Changing a nanobody against a VPS37 domain protein

The target was a VPS37 C-terminal domain-containing protein from Caenorhabditis: MATQLEAMHMELARMDQELADLEVQLVDAHNDFDEFVGDFIDRGLPIQEGDFPDFLEHVDRIITLKERQNALEDRKAALERRVSDSCLVSPCPRLF

The starting nanobody, numbered sequentially along its chain, was: QVQLQESGGGLVQAGGSLRLSCAASGSLSNVLFMGWYRQAPGKQRELVAAITSRGVTKYANSVKGRFTISRDNAANTVYLQMNSLKPEDTAVYYCNVLRASVSRELEQYWGQGTQVTVSS

Here is the predicted structure of the unmutated complex.
């Protein structure tokens, strides 16, 4: 009982670290895209079909990271419910 | 499908101001940026200002310090505040939206354009 609850809390802490790492990667991906957009504005040219692969590379990176973040947030919520359900007498404290 | 409607153009004396609006409607998920282009007679269409999905603004050098792009997320509307207008700003101004579909194909949409004329 206590060992299982300890394992769940350790996994929650691991998920929190992974979410923090994903957020850093998302910020970096957005910053890279903003700089890329600035290049097009500085050139003053319309976006052309030859530019689409470079745009899509940025889009794919951002969307993929967001999908991973959303999936991990869902898994974390599910584990939090299991921790709550494991308390027999009173709600378990969620202190870190 | 996205529909764009520009408004706010007109005739103004040099040194004057105008505020352009672009109302967007339709399927607005995954918008990468919204922006303003302009096209003077006999010239190619050029990008003037853009605002990214995070709200970061970018400007062409010819308009920096004079033009301000902004977005009202609740109204799905982008504005271009144009101050200190010069005759060389005379053009048709077009709103532009770039988005990615759920299949990760790029889609570019244009408004009909609004005329801005700056008298010398």
């Amino acid at each position: 009982m206590a060992t299982q609850l300890e394992a769940m809390h350790m996994e929650l802490a691991r998920m929190d670290q992974e979410l923090a790492d994903l957020e850093v990667q998302l910020v970096d991906a957005h910053n890279d895209f903003d700089e890329f957009v600035g290049d097009f504005i500085d050139r003053g040219l319309p976006i052309q079909e030859g530019d689409f692969p470079d745009f899509l590379e940025h889009v794919d990176r951002i969307i993929t990271l967001k999908e991973r973040q959303n999936a991990l947030e869902d898994r974390k919520a599910a584990l939090e419910r299991r921790v709550s359900d494991s308390c027999l007498v009173s709600p378990c404290p969620r202190l870190f | 499908q996205v529909q764009l409607q520009e408004s706010g153009g007109g005739l103004v004396q040099a040194g004057g101001s105008l505020r352009l609006s672009c109302a967007a409607s339709g399927s607005l998920s995954n918008v990468l940026f919204m922006g303003w282009y302009r096209q003077a007679p006999g010239k190619q269409r050029e990008l003037v200002a853009a605002i990214t999905s995070r709200g970061v603004t970018k400007y062409a050098n010819s308009v920096k310090g004079r033009f301000t792009i902004s977005r009202d997320n609740a109204a799905n509307t982008v504005y271009l505040q144009m101050n200190s207008l010069k005759p060389e700003d005379t053009a048709v101004y077009y709103c532009n939206v770039l988005r990615a579909s759920v299949s990760r194909e790029l889609e570019q949409y244009w408004g009909q354009g609004t005329q801005v004329t700056v008298s010398s």

Every structure here, and every gain, loss or lack of change in binding, was computed rather than measured.

1. The first design changed A to V at position 100 and L to I at position 106, both in CDR3, and was predicted to bind more tightly than the start. A100 had only grazed the target's V59, whereas the larger valine packed against it. I106 kept the target's F52 and L56 but let go of F55. Both changes plausibly refined the fit to this hydrophobic surface, and the pair became the baseline.

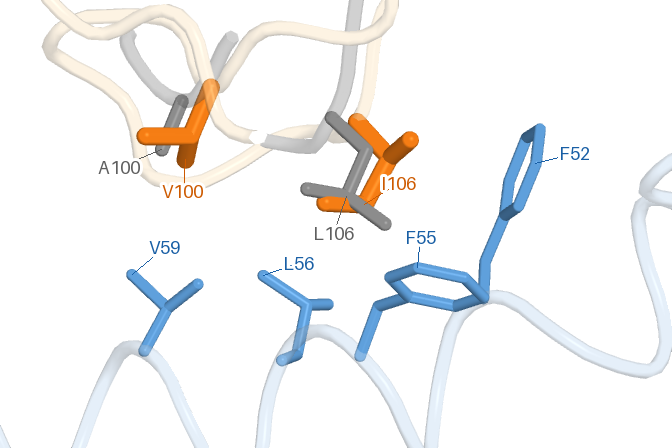
The binder's A to V at position 100 and L to I at position 106 are shown with target F52, F55, L56 and V59, old side chains in gray, new ones in orange and target residues in blue. In every panel, a dashed line is a polar contact in that particular model; some don't hold up in repeat predictions, and the text doesn't count them.

2. Changing T to N at position 52, in CDR2, was predicted to weaken binding. Threonine had packed against the target's D34, and asparagine formed a hydrogen bond to it instead. Meanwhile, the binder's R54 lost its hydrogen bond to target N31. The new bond apparently did not repay the lost contacts.

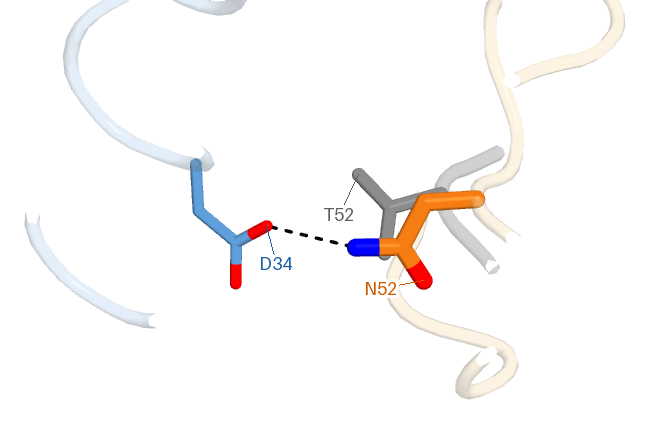
T to N at binder position 52 is shown with target D34.

3. With T to V at position 52 and R to K at position 104, in CDR3, predicted binding was weaker. Valine touched the target's D34 and V37 but had no hydroxyl to offer the aspartate. R104 had formed salt bridges with target D60 and E67 and rested on I63, while lysine only brushed L56 and D60. This design alone could not show which change mattered.

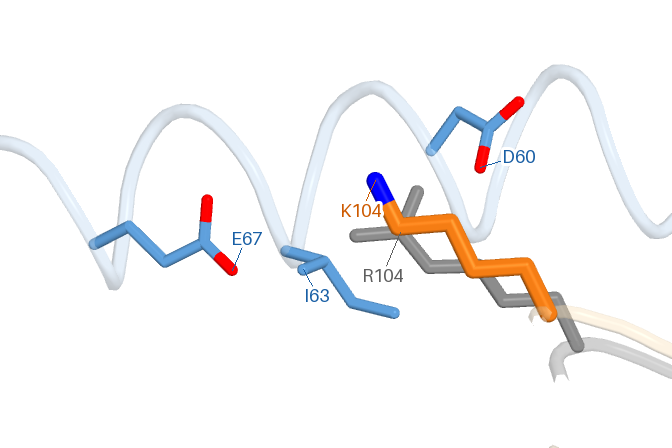
R to K at binder position 104 is shown with target D60, I63 and E67.

4. Changing I back to L at position 106 was predicted to weaken binding. Leucine kept the target's F52 but traded L56 for F55. Because V100 stayed in place, this comparison showed a preference for isoleucine itself, perhaps because branching nearer the backbone suited the space. The baseline kept I106.

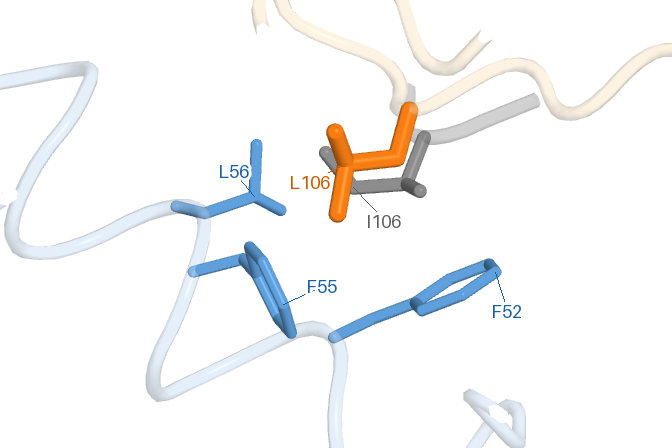
I to L at binder position 106 is shown with target F52, F55 and L56.

5. The next design changed Y to R at position 59, in CDR2, and predicted binding stayed about the same. Both side chains made only glancing contact with the target's I41, so the added charge seemed to find no use. The tyrosine stayed.

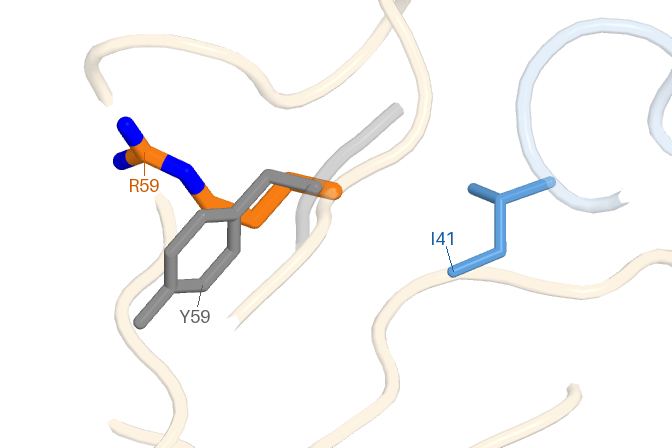
Y to R at binder position 59 is shown with target I41.

6. A design with Q to F at position 108, in CDR3, was predicted to bind more weakly. Glutamine had hydrogen-bonded to the backbone of the target's I47, in a loop. Phenylalanine lay against target I47 and F52 but could not make that bond. Despite some new contacts elsewhere, the binder's F33 and L98 lost hold of I47, and its Y37 left target P46. The ring may have disturbed the fit around this loop.

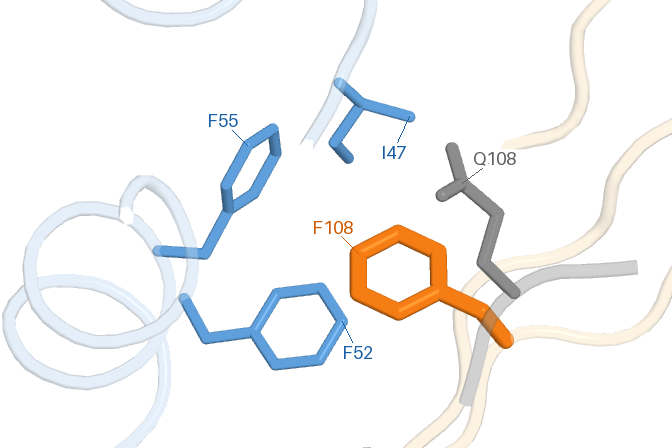
Q to F at binder position 108 is shown with target I47, F52 and F55.

7. When R was changed to N at position 54, in CDR2, predicted binding was weaker. Arginine had rested on the target's H30, hydrogen-bonded to N31 and formed a salt bridge with D34. The shorter asparagine kept only the H30 contact, and the binder's L98 also slipped off target I47. Which loss mattered was unclear.

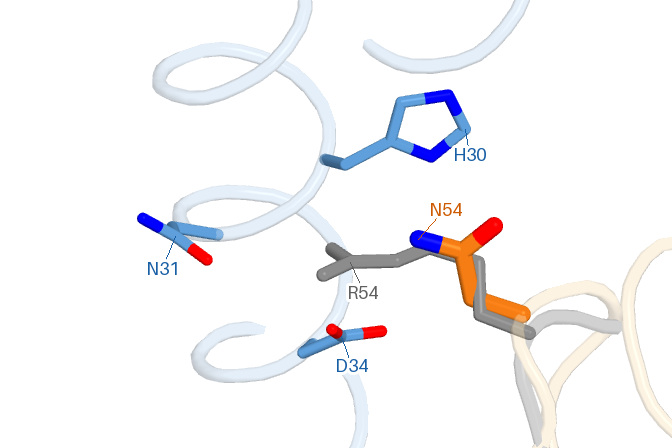
R to N at binder position 54 is shown with target H30, N31 and D34.

8. Changing R to K at position 104, this time alone, left predicted binding essentially unchanged. The salt bridges to target D60 and E67 disappeared again, along with the I63 contact. Such bridges can be worth little when water competes for the charges. That pointed to V52 as the likelier problem in design 3, and the baseline retained R104.

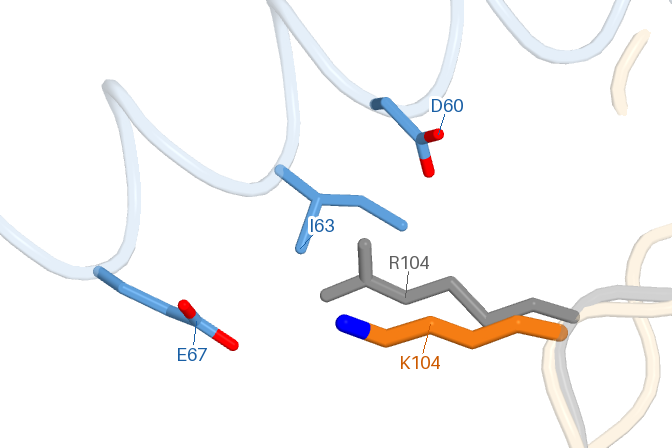
R to K at binder position 104 is shown with target D60, I63 and E67.

9. Then came L to Y at position 32, in CDR1, with V to L at position 56, in CDR2. This design was predicted to bind much more tightly. L32 had touched the target's F33 and V59, and the broader tyrosine ring added F55 and I63. The binder's L56 lay against target D34, as valine had. Elsewhere, the binder's F33 reached target V37, its L98 reached F52, and its Y37 hydrogen-bonded to the I47 backbone. Wider hydrophobic coverage was a plausible explanation, although neither change was tested alone. Both entered the baseline.

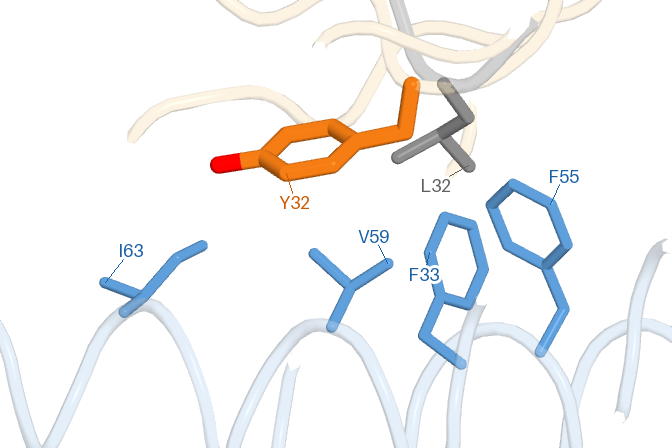
L to Y at binder position 32 is shown with target F33, F55, V59 and I63.

10. For F to Y at position 33, in CDR1, together with L to Y at position 98, in CDR3, predicted binding was much weaker. Y33 exchanged the target's F55 for I41. Y98 kept target F52 and F55 and added packing and a backbone hydrogen bond at I47. However, the binder's Y32 lost F55, and its Y37 lost the bond to I47. Extra bulk and two hydroxyls may have crowded a largely nonpolar area.

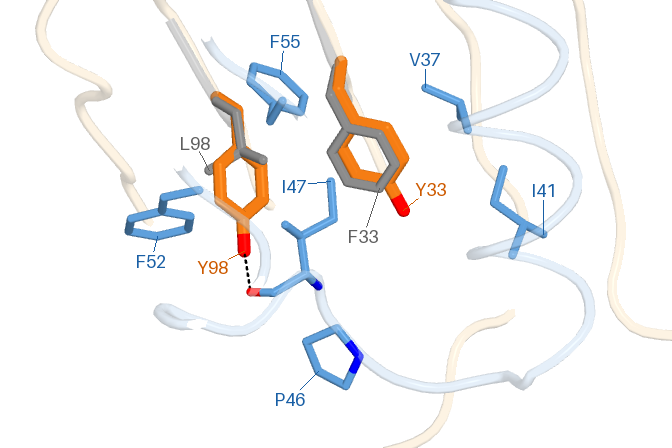
F to Y at binder position 33 and L to Y at position 98 are shown with target V37, I41, P46, I47, F52 and F55.

11. Changing Y back to L at position 32, along with I to V at position 106, was predicted to weaken binding greatly. L32 gave up the target's F55 and I63. V106 gave up F55, which isoleucine touched in this baseline, and the binder's F33 lost it too. New contacts with the target's G44 and P46 apparently could not offset this retreat from F55.

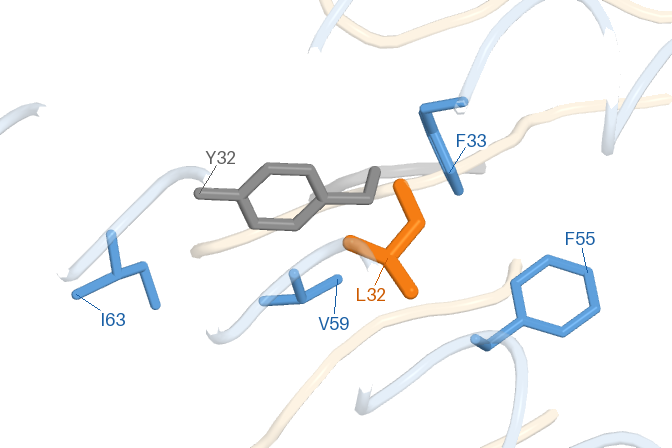
Y to L at binder position 32 is shown with target F33, F55, V59 and I63.

12. A design combining F to Y at position 33 with K to L at position 58, in CDR2, was predicted to bind more weakly. Y33 kept phenylalanine's contacts with the target's V37, I47 and F55. L58 stayed on target I41 and moved from G38 to V37. These contacts explained little, though burying a hydroxyl or removing a positive charge near an acidic target could each have been costly.

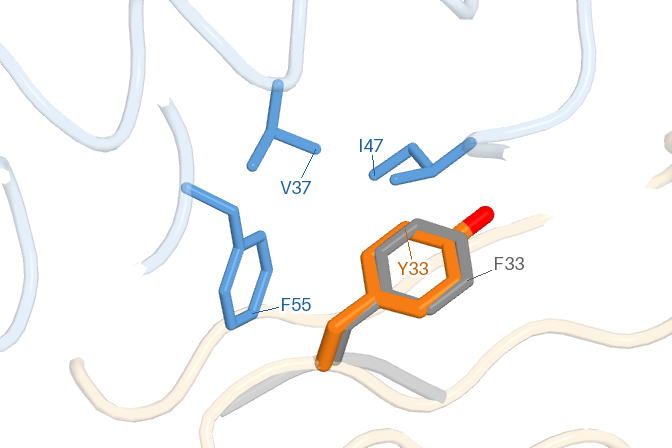
F to Y at binder position 33 is shown with target V37, I47 and F55.

13. With F to V at position 33 and R to M at position 104, predicted binding was far weaker. The complex could not be modelled reliably, so the new contacts were unknown. Since losing R104's salt bridges had been tolerated in design 8, suspicion fell on removing the ring that spanned target V37, I47 and F55. Methionine also removed a charge that lysine had kept, however.

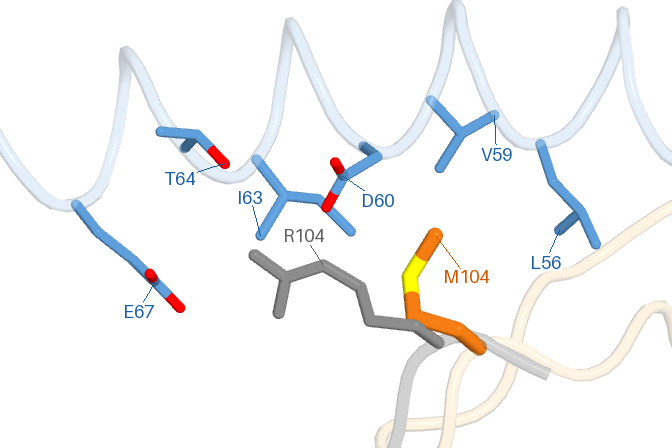
R to M at binder position 104 is shown with target L56, V59, D60, I63, T64 and E67.

14. Changing Y to S at position 59 was predicted to strengthen binding. Tyrosine had scarcely touched the target's I41, and serine only skimmed I41 and D42. The new contacts came from the binder's framework L47, which packed against target F40 and G44 and made a backbone-to-backbone hydrogen bond with G44. A small residue may have let the framework settle closer, which the bulky arginine of design 5 would not have allowed. S59 joined the baseline.

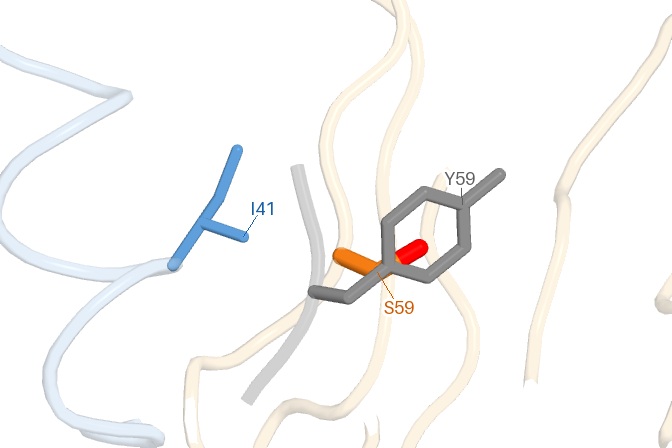
Y to S at binder position 59 is shown with target I41.

15. The next design changed Y to Q at position 32 and L to R at position 98, and was predicted to bind far more weakly. No dependable binding arrangement emerged. Both original residues had touched the target's F55, with Y32 also covering F33, V59 and I63, and L98 covering F52. Polar and charged replacements were probably poor partners for that oily surface, though their separate effects were unknown.

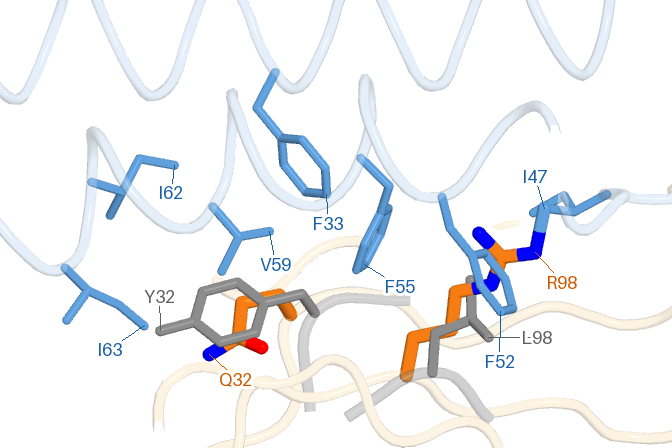
Y to Q at binder position 32 and L to R at position 98 are shown with target F33, I47, F52, F55, V59, I62 and I63.

16. Changing R to L at position 54 made little difference to predicted binding, and was not kept. Like asparagine in design 7, leucine retained the target's H30 and lost the bonds to N31 and D34. Those bonds therefore seemed dispensable here. Leucine's nonpolar surface may have compensated better than asparagine could, although the two baselines differed.

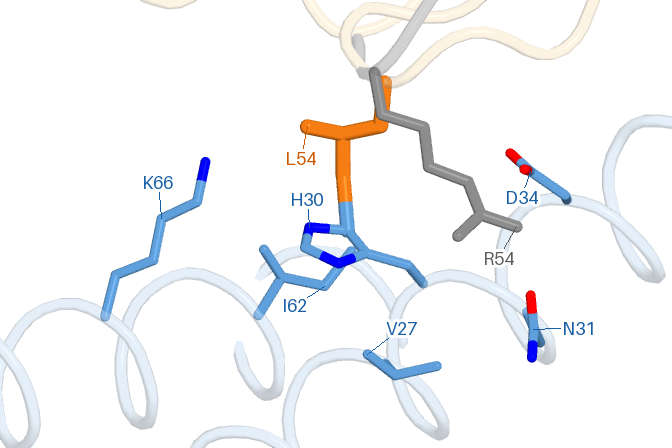
R to L at binder position 54 is shown with target V27, H30, N31, D34, I62 and K66.

17. Changing I to F at position 106 was predicted to weaken binding sharply. The ring kept the target's F52 and F55 but lost L56. The binder's Y32 also came off F55, and its R54 lost the bonds to target N31 and D34. Such distant effects suggested that the ring was too bulky and shifted the whole binder.

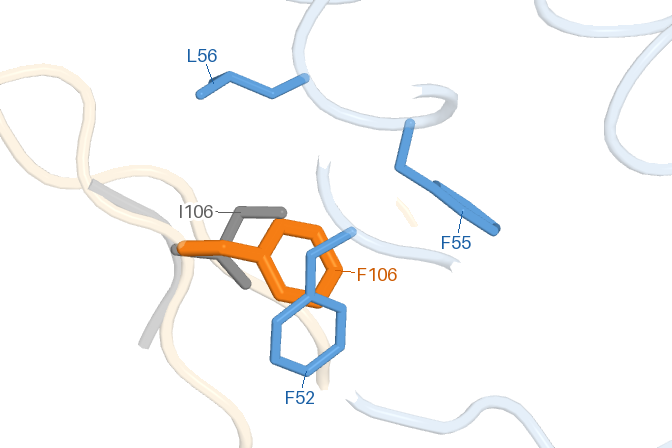
I to F at binder position 106 is shown with target F52, F55 and L56.

The best overall was design 14, which carried Y32, L56, S59, V100 and I106 and was predicted to bind much more tightly than the start: QVQLQESGGGLVQAGGSLRLSCAASGSLSNVYFMGWYRQAPGKQRELVAAITSRGLTKSANSVKGRFTISRDNAANTVYLQMNSLKPEDTAVYYCNVLRVSVSREIEQYWGQGTQVTVSS

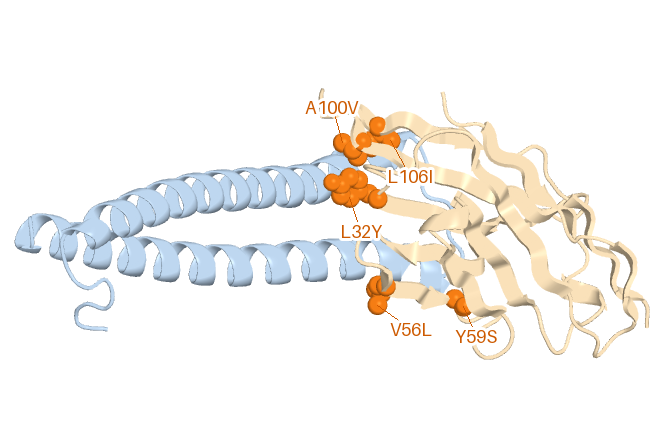
The final complex is shown with the target in pale blue, the binder in pale orange and the side chains that differ from the start as orange spheres.

The predictions favored well-fitted coverage of the target's hydrophobic surface around F55, including F33, V37, I47, F52, L56, V59 and I63. On the binder, that meant aromatic Y32 and F33 beside aliphatic L98, V100 and I106, with isoleucine preferred over leucine or phenylalanine at 106.

Around this core, they favored the binder's T52 against target D34 and glutamine over phenylalanine at 108. A small serine at 59 accompanied closer framework contact with the target's F40 to G44 stretch, and in the final model the binder's K58 and K64 formed salt bridges with target D42. The salt bridges from binder positions 54 and 104 appeared less important, since leucine and lysine, respectively, were tolerated there.

The predictions argued against rings at binder positions 106 and 108 and, from paired changes only, against shrinking the aromatics at 32 and 33 or adding polar groups at 33 and 98.